The starting design is an antibody Fv, with a heavy chain (HC) and a light chain (LC), modelled against a ubiquitin-like domain-containing protein from Lolium multiflorum.

Target sequence: MSDRQRVKEEADDGLITIKVQDTDRFRVSYTMRKTDRLQALIDFYYARKPSVTRGSGRFLVDGARMQGWKTPADFNMEDGDEVDVFTDLVGGGGSTTACSMPEQPE

Starting design: VH: QVQLVESGGGVVKPGGSLRVSCVVSGFTFSRYDMHWVRQAPGKGLEWVSSIDSFGGTINYAESVKGRFTISRDNAKNSLYLQMNSLRAEDTAVYYCARTDGEYYDLELLDPWGQGTLVTVSS VL: QAVVTQPPSVSGAPGQRVIISCTGSGSNIGDSSPVHWYQQLPGTAPKLLIYGDDERPSGVPDRFSGSKSGTSASLAITGLQAEDEADYYCQSPIEDGVTVFGGGTKLTVL

This is the structural model for those sequences.
């Protein structure tokens, strides 16, 4: 039988859940370590909202520009903190074709 | 197709001024940060300057600070580098490069232009 | 500008493996800093070869691979071919909009 006191520390393992929201009322949550690159959160957002052209969003945490190569720790993020995504074309463009080839230069 | 085309290179005397330009096409210029990178003949790549997509954040290498001015005109799809008080060591091919804001936020540089040569010579 | 260290040259025979190192300090390349690699063929502009330490853009053969451990990164080229003869540069961001290149490595195919 596991000691209940040991179980408490999984939430203290540097994992946080970040609320991601955009200007189109889209909301998702993403759980990651405070020491991992935020690129994973950015990739997750685009995978969950293919109607937004990859790279067209600007990600902000507390009004500061969020770089994908930085970590939640670099921004002093805590569990339940929010990331805002702003796209230039609210509600997507007129085209329904999503760019599905993230490494493809056209 | 994505294209970056530099122009405005030439021969200039020490202490002179020159403006190089980069005209872009094939992507929404106003969404990307841009960089200037130079390469002296037979030498390696040297980062020179960057400007964010809004024009609000600008950075310079110490070697050019106070002498070079980066700017952009999003309506004209154009990036500029005004070079003043030029020195012999500024002789280089000047490349413009786009950041990866479209695909990843890792601040890689892709693509690059083909460069424009600036020669500072007596 | 501060220069991250690369060997000035490496060489190998066709079919062999070469490794190009890219070493910074904590002030240039930290544990979370991405390292990107560029190939520059003679007389041409640099082209992205590897990004984010180890990711390969479409069209780059899998005989090119990258890795990173702490403040040091490596580019490995296996199955060396004559067309690989080029200059190779590593690059890593230091701060938002501020970046650094390694000094470059000339690869000679014997």
């Amino acid at each position: 039988m596991s000691d209940r006191q040991r179980v408490k520390e999984e939430a203290d393992d540097g994992l946080i859940t970040i609320k991601v929201q955009d200007t189109d009322r889209f909301r998702v949550s993403y759980t990651m370590r405070k020491t991992d690159r935020l690129q994973a959160l950015i990739d997750f957002y685009y995978a969950r909202k293919p109607s937004v052209t990859r790279g067209s969003g600007r990600f902000l945490v507390d009004g500061a520009r969020m770089q994908g190569w930085k970590t939640p720790a670099d921004f002093n993020m805590e569990d339940g903190d929010e990331v805002d995504v702003f796209t230039d074309l609210v509600g997507g463009g007129g085209s329904t074709t999503a760019c599905s080839m993230p490494e493809q230069p056209e | 197709q994505v294209q970056l085309v530099e122009s405005g290179g030439g021969v200039v005397k020490p202490g002179g001024s020159l403006r190089v330009s980069c005209v872009v096409s094939g992507f929404t210029f106003s969404r990307y940060d841009m960089h200037w990178v130079r390469q002296a003949p037979g030498k390696g790549l040297e980062w020179v300057s960057s400007i964010d997509s809004f024009g609000g954040t600008i950075n310079y290498a110490e070697s050019v600070k106070g002498r070079f001015t980066i700017s952009r005109d999003n309506a004209k799809n154009s990036l500029y580098l005004q070079m003043n008080s030029l020195r012999a060591e500024d002789t280089a091919v000047y490349y413009c490069a786009r950041t990866d804001g479209e695909y990843y936020d890792l601040e890689l540089l892709d693509p690059w232009g083909q460069g424009t040569l600036v020669t500072v010579s007596s | 500008q501060a220069v991250v260290t690369q060997p000035p040259s490496v060489s190998g025979a066709p079919g062999q493996r070469v490794i190009i190192s890219c070493t910074g300090s904590g002030s240039n390349i930290g544990d979370s800093s991405p390292v990107h690699w560029y190939q520059q063929l003679p007389g041409t502009a640099p082209k992205l070869l590897i990004y984010g330490d180890d990711e390969r853009p479409s069209g780059v053969p899998d005989r090119f691979s990258g890795s990173k451990s702490g403040t040091s990164a490596s580019l490995a080229i296996t199955g060396l071919q004559a067309e690989d003869e080029a200059d190779y540069y590593c690059q890593s961001p230091i701060e938002d909009g501020v970046t650094v290149f390694g000094g470059g490595t000339k690869l000679t195919v014997l």

Numbering is sequential along each chain and follows no antibody scheme. Binder residues carry the label HC or LC, and unlabelled residues belong to the target. All structures and outcomes here are computed by a prediction model, not measured in an assay.

The Fv sits mostly on target loops. HC Leu106 and HC Glu107 of CDR-H3 gather around Trp69, together with LC Pro34 and LC Pro93, while HC Asp105 lies along Gln67 and Gly68. Arg37 hydrogen-bonds to the backbone of LC Ser32 and LC Ser33 and forms a salt bridge with LC Asp53. Further salt bridges join HC Arg31 to Asp88 and HC Asp33 to Arg65.

The predicted affinity of the LC P34V variant, set against the starting design, comes out behind. The proline in CDR-L1 rests against Trp69, and with valine the complex has no reliable pose from which to read new contacts. Proline restricts the backbone and stacks well on aromatic rings, and either property may be missed. The starting design remains the current lead.

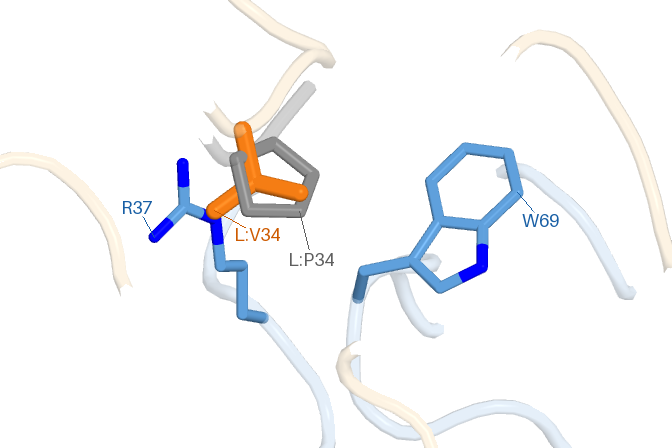
LC P34V is overlaid on the earlier design's pose, with the old side chain gray, the new one orange, and target Arg37 and Trp69 blue. Only one of the repeated predictions is pictured each time, with dashes for its possible hydrogen bonds; the text follows the consensus of the predictions, so the two can differ.

Predicted affinity for the LC Y51L+P93I variant goes down. LC Tyr51 is a framework residue with no stable target contact, whereas LC Pro93 in CDR-L3 lies against Trp69. The variant cannot be placed with confidence. Disturbed packing around Trp69 is a plausible cause, but the two mutations cannot be separated.

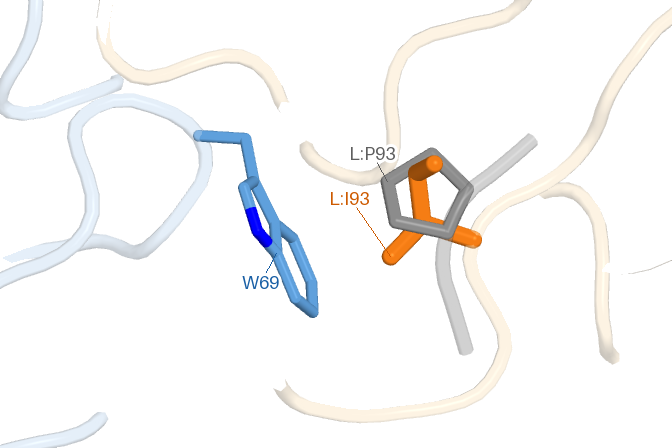
LC P93I is overlaid on the earlier design's pose beside target Trp69.

The binder is altered by LC S58T, and its predicted grip stays about as it was. Neither serine nor the similar threonine engages the target steadily from this CDR-L2 position, although the pose shifts. The mutation is not carried forward.

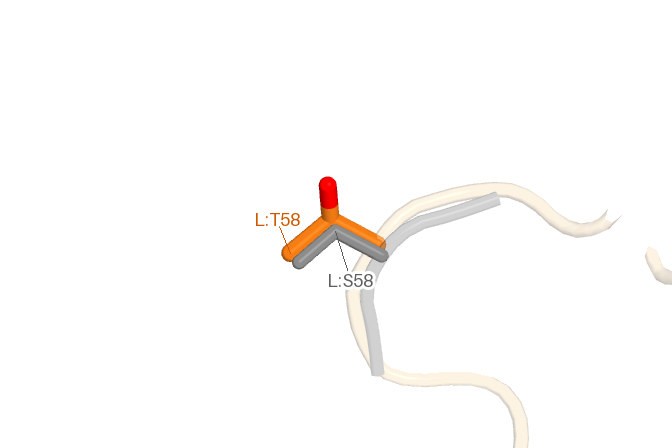
LC S58T is shown with the old binder overlaid on the new pose and no target residue near enough to draw.

The predicted affinity of the HC G101V+L106W variant comes out far ahead of the current lead. In CDR-H3, HC Leu106 touched only Trp69, but tryptophan spans Arg37, Gln39 and Trp69 and hydrogen-bonds to Gln39. Its broad ring and NH donor seem well suited to this partly aromatic, partly polar patch. HC Val101 just grazes Arg54 and Gly55, where glycine had no lasting contact.

The pose shifts, bringing HC Glu102 against Arg54, HC Tyr103 against Gln39 and HC Tyr104 against Arg58. HC Asp33 loses its salt bridge and HC Glu107 leaves Trp69. The contacts point toward the tryptophan, though this pair alone cannot assign credit. Both mutations enter the current lead.

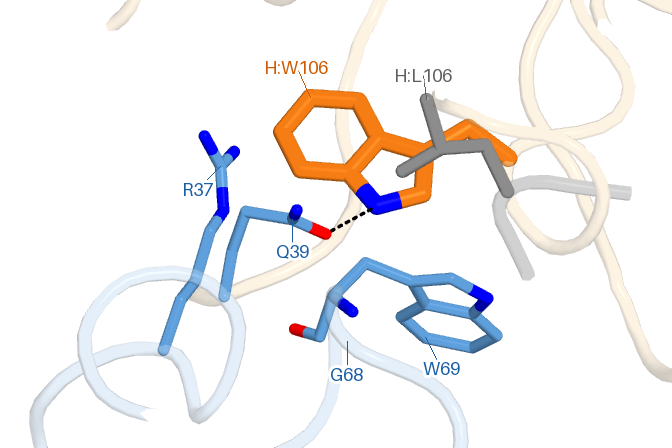
HC L106W is shown with target Arg37, Gln39, Gly68 and Trp69.

Predicted affinity for the HC V101I + LC P34V variant goes down. Isoleucine, like valine, only brushes Arg54 and Gly55. LC Val34 retains the Trp69 contact and adds Arg37, but in the shifted pose LC Ser32 trades its hydrogen bonds with Arg37 and Trp69 for one with Asp74. This fits the earlier loss with LC P34V alone, although the isoleucine may contribute.

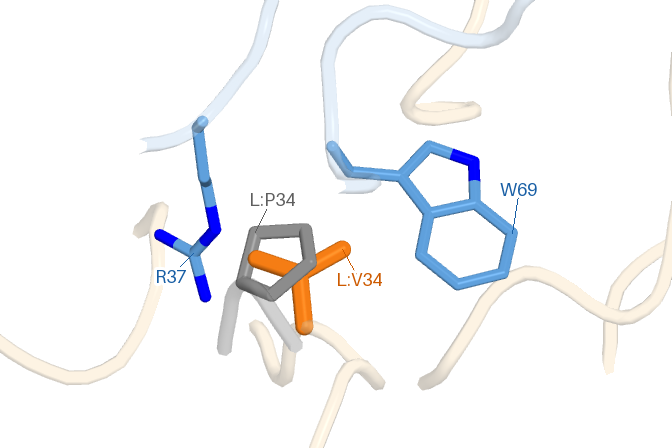
LC P34V is shown with target Arg37 and Trp69.

The binder is altered by HC Y104F, and its modelled grip loosens. The tyrosine lies against Arg58, whereas phenylalanine only skims Gly55 and Arg65. Since the two differ by a hydroxyl, that group probably helps seat the ring.

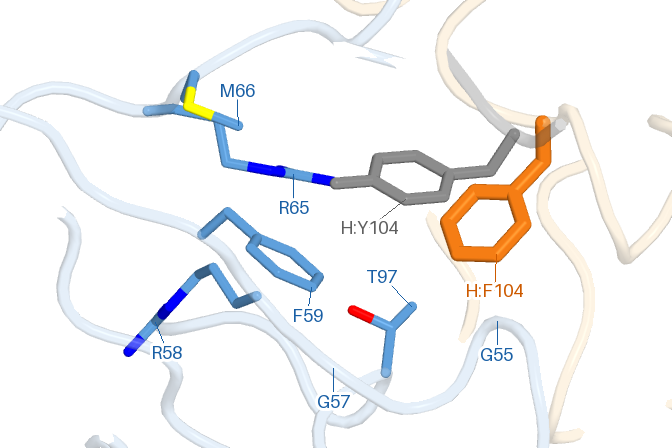
HC Y104F is shown among target residues including Gly55, Arg58, Phe59 and Arg65.

The predicted affinity of the HC W106A variant comes out behind the current lead. Alanine still touches Trp69 but gives up Arg37 and Gln39, including the hydrogen bond. The neighbouring loop residues also rearrange, with HC Tyr104 leaving Arg58 for Arg37 and Gln39. The large ring appears both to supply contacts and to position CDR-H3.

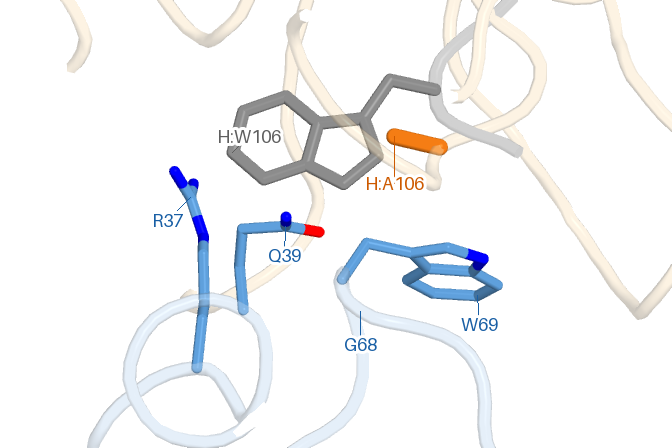
HC W106A is shown with target Arg37, Gln39, Gly68 and Trp69.

Predicted affinity for the HC T28N + LC I94L variant stays about the same. In CDR-H1, asparagine gains packing and a hydrogen bond with target Glu103, where threonine had no steady partner. LC Leu94 grazes Trp69 as isoleucine did. A new hydrogen bond need not bring a net gain, perhaps because it replaces bonds to water. Neither mutation is kept.

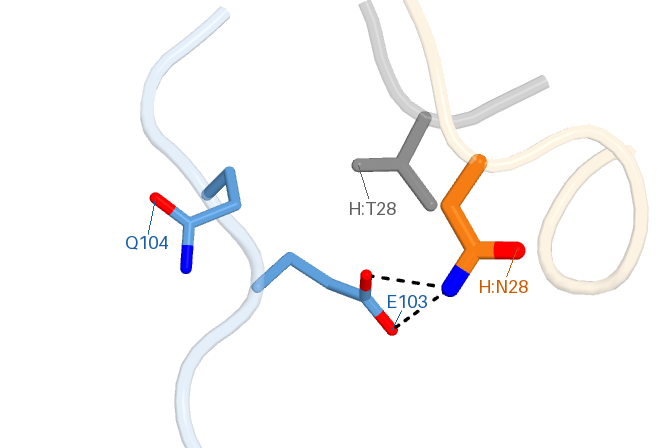
HC T28N is shown with target Glu103 and Gln104.

The binder is altered by HC E102D+D105Y, and its predicted grip weakens. HC Asp102 stays against Arg54, adding a salt bridge to it and a backbone hydrogen bond to Gln39. HC Tyr105 reaches Arg65 as well as Gln67 but loses aspartate's bond to the Gly68 backbone. The pose shifts, and LC Ser32 loses its bond to Trp69. Tyrosine may be too bulky here, though either mutation could be responsible.

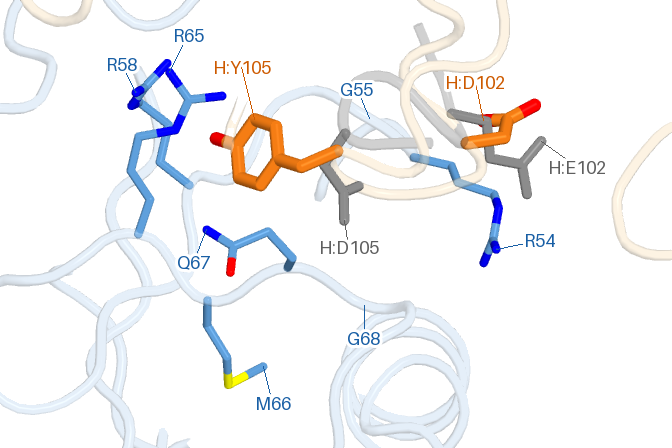
HC E102D+D105Y is shown with target residues including Arg54, Arg65, Gln67 and Gly68.

The predicted affinity of the LC S32L variant comes out far behind the current lead. Serine's hydroxyl bonds to the Trp69 backbone, which leucine's side chain cannot do. Leucine instead leans on Arg37 and Thr71, and the binder moves, losing the hydrogen bonds from LC Ser33 to Arg37 and LC Asp96 to Gln67. The added packing and a new salt bridge from HC Asp52 to Arg65 apparently cannot replace this polar network.

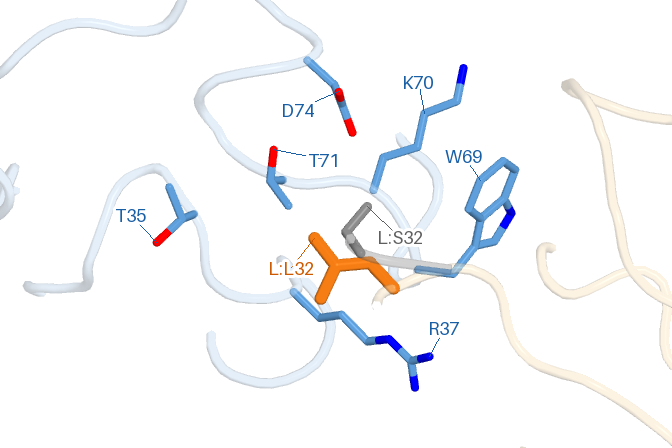
LC S32L is shown with target residues including Arg37, Trp69 and Thr71.

Predicted affinity for the HC D105G variant goes up. Glycine gives up aspartate's contacts with Gln67 and Gly68 but keeps the backbone hydrogen bond to Trp69. In the new pose, HC Tyr104 reaches Met66 and pairs backbone to backbone with Gly68, and the HC Glu102 backbone bonds to Gln39. LC Ser32 and LC Asp96 lose their bonds to Trp69 and Gln67, respectively. Removing the side chain probably gives CDR-H3 the room or flexibility to settle more favorably. This variant becomes the current lead.

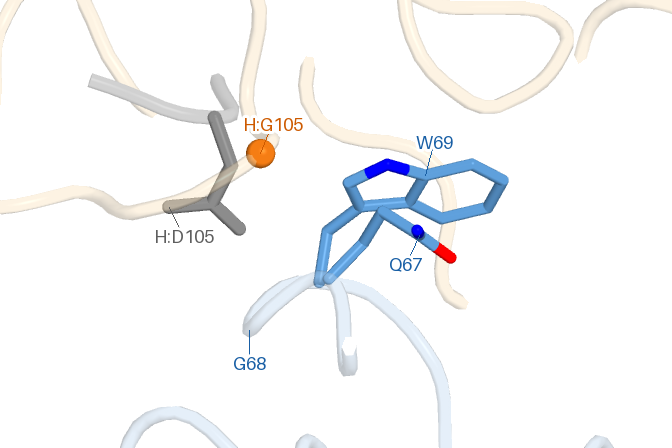
HC D105G is shown with target Gln67, Gly68 and Trp69.

The binder is altered by HC G105N+W106L, and its modelled grip loosens greatly. Asparagine contacts Gln39 and Gly68 but lacks glycine's backbone bond to Trp69. Leucine merely brushes Trp69, leaving the rest of tryptophan's patch uncovered by this position. As the pose shifts, HC Glu102 and HC Tyr103 lose contacts while HC Glu107 returns to Trp69. Both mutations may contribute to the loss.

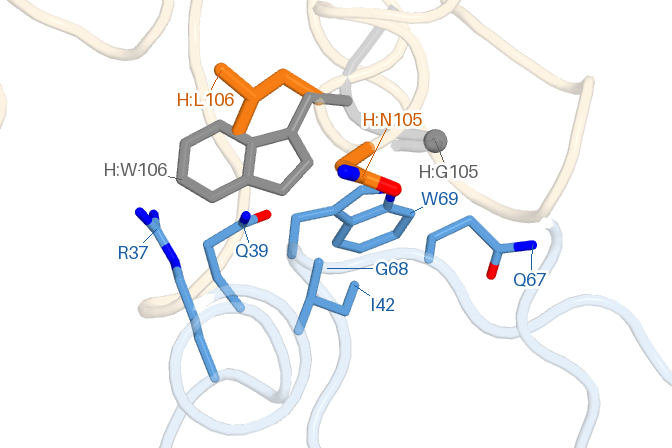
HC G105N+W106L is shown with target residues including Arg37, Gln39, Gly68 and Trp69.

The predicted affinity of the LC P93Y variant, set against the current lead, comes out behind. Tyrosine meets Trp69 as proline did. LC Ser32 and LC Ser33 gain packing there and LC Asp96 regains its bond to Gln67, but the LC Ser33 backbone lets go of Arg37. These mixed changes do not clearly explain the result.

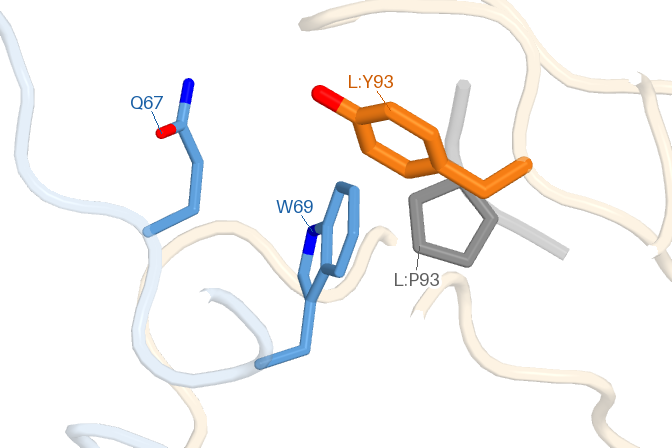
LC P93Y is shown with target Gln67 and Trp69.

Predicted affinity for the HC Y103K variant goes up. Lysine lies against Gln39 just as tyrosine did, so that contact needs no ring. The gains appear elsewhere: HC Tyr104 hydrogen-bonds to Gln39 through its backbone and to the Phe59 backbone through its hydroxyl, and LC Ser32 recovers its bond to Trp69. The flexible lysine may let its neighbour seat better. The mutation joins the current lead.

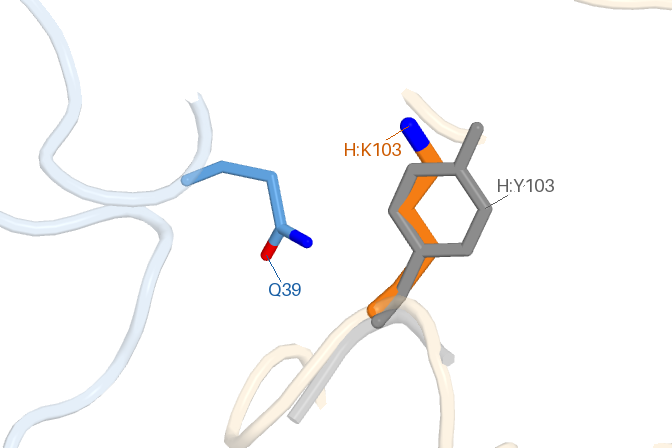
HC Y103K is shown with target Gln39.

The binder is altered by HC W106L, and its predicted grip loosens sharply. Tryptophan covers Arg37, Gln39, Gly68 and Trp69, while leucine hardly reaches Trp69. The binder moves, and although HC Glu107 again finds Trp69, CDR-H2 loses the contacts of HC Asp52 with Arg65 and HC Phe54 with Met101. This reversal isolates the tryptophan's importance and suggests that hydrophobicity alone is not enough here.

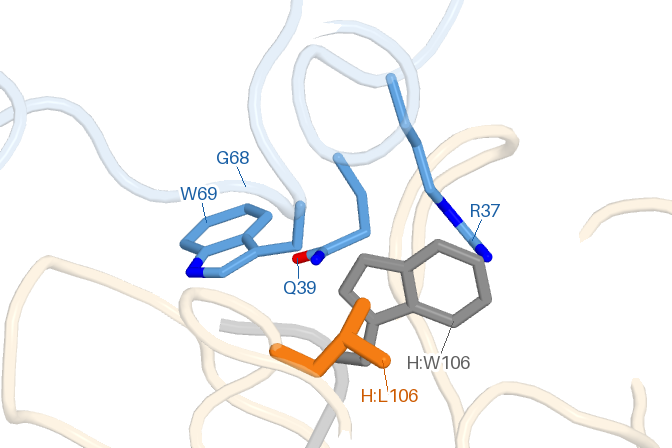
HC W106L is shown with target Arg37, Gln39, Gly68 and Trp69.

The predicted affinity of the LC S32W variant comes out behind the current lead. Tryptophan keeps the backbone bond to Arg37 and reaches Val7, but serine's bond to Trp69 disappears, as does that of LC Ser33 to Arg37. Leucine cost the same two bonds, which suggests that this site prefers a small hydroxyl-bearing side chain.

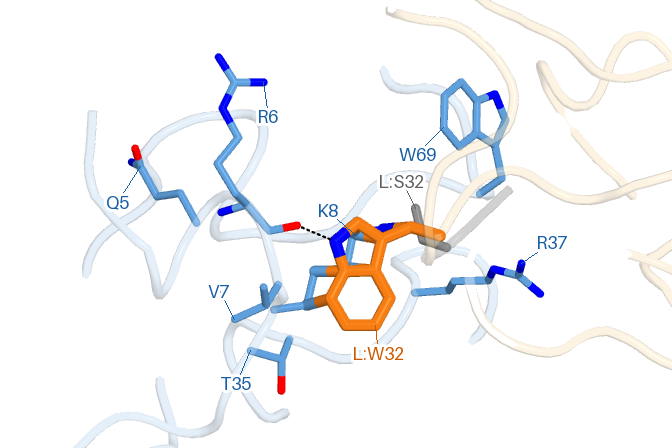
LC S32W is shown with target residues including Val7, Arg37 and Trp69.

Predicted affinity for the LC P93V variant goes down steeply. Valine still contacts Trp69, but the pose shifts, taking HC Arg31 away from Ser56 and Asp88 and HC Phe54 away from Met101. Since valine and tyrosine both keep the local contact yet fare worse, proline's value may lie in shaping CDR-L3.

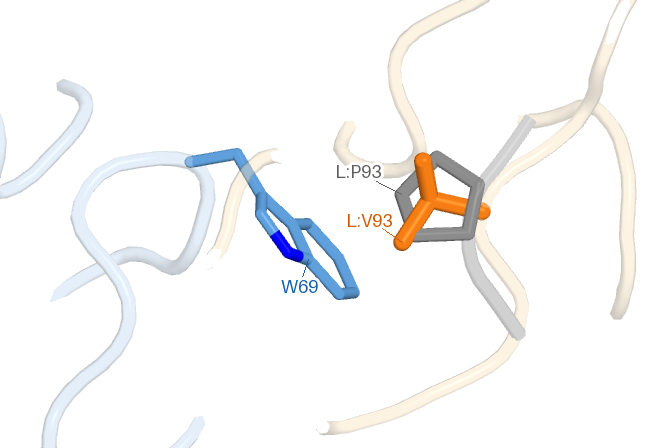
LC P93V is shown beside target Trp69, with the old binder overlaid on the new pose.

The binder is altered by LC S33W, and its predicted grip becomes much looser. The serine touches Trp69 while its backbone bonds to Arg37. The variant yields no trustworthy pose, so crowding between those residues is only a possible explanation. The current lead stands.

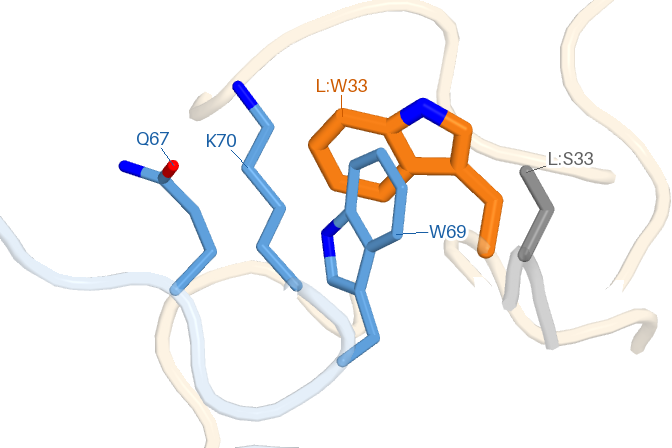
LC S33W is overlaid on the earlier design's pose with target Gln67, Trp69 and Lys70.

The best design overall carries HC G101V+Y103K+D105G+L106W and an unchanged LC. Its interface is modelled with confidence, and its predicted affinity is far better than that of the starting design.

Final design: VH: QVQLVESGGGVVKPGGSLRVSCVVSGFTFSRYDMHWVRQAPGKGLEWVSSIDSFGGTINYAESVKGRFTISRDNAKNSLYLQMNSLRAEDTAVYYCARTDVEKYGWELLDPWGQGTLVTVSS VL: QAVVTQPPSVSGAPGQRVIISCTGSGSNIGDSSPVHWYQQLPGTAPKLLIYGDDERPSGVPDRFSGSKSGTSASLAITGLQAEDEADYYCQSPIEDGVTVFGGGTKLTVL

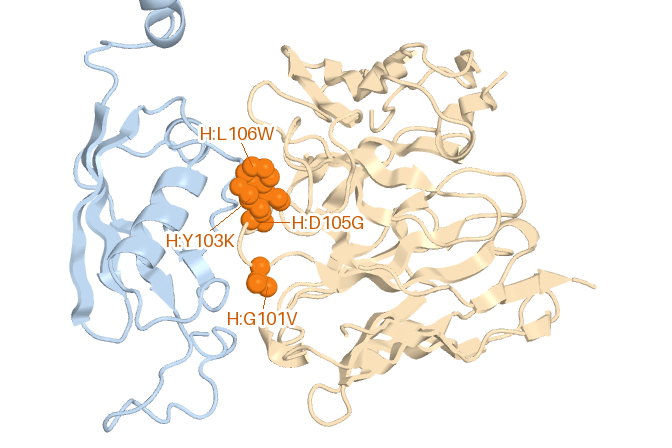
The whole final complex is shown with the target pale blue, the binder pale orange, and side chains that differ from the start as orange spheres.

Against this target, the predictions favor a CDR-H3 with two aromatic anchors separated by glycine. HC Trp106 covers Arg37, Gln39, Gly68 and Trp69 and hydrogen-bonds to Gln39. HC Tyr104 lies among Ile42, Arg58, Phe59 and Met66, with its hydroxyl bonded to the Phe59 backbone. Between them, HC Gly105 binds Trp69 through backbone alone. Lysine is preferred to tyrosine at HC position 103, while the separate value of HC Val101 is untested.

On the LC, the predictions favor small serines at positions 32 and 33 and prolines at 34 and 93, which together hold Arg37 and Trp69. Salt bridges surround this core, from HC Arg31 to Asp88, LC Asp53 to Arg37, and HC Asp33, HC Asp52 and LC Asp96 to Arg65, though no variant tests them directly. The changes to avoid are shrinking HC Trp106, removing the HC Tyr104 hydroxyl, putting bulky residues in place of those LC serines, and replacing either proline, even when the substitute appears to add contacts.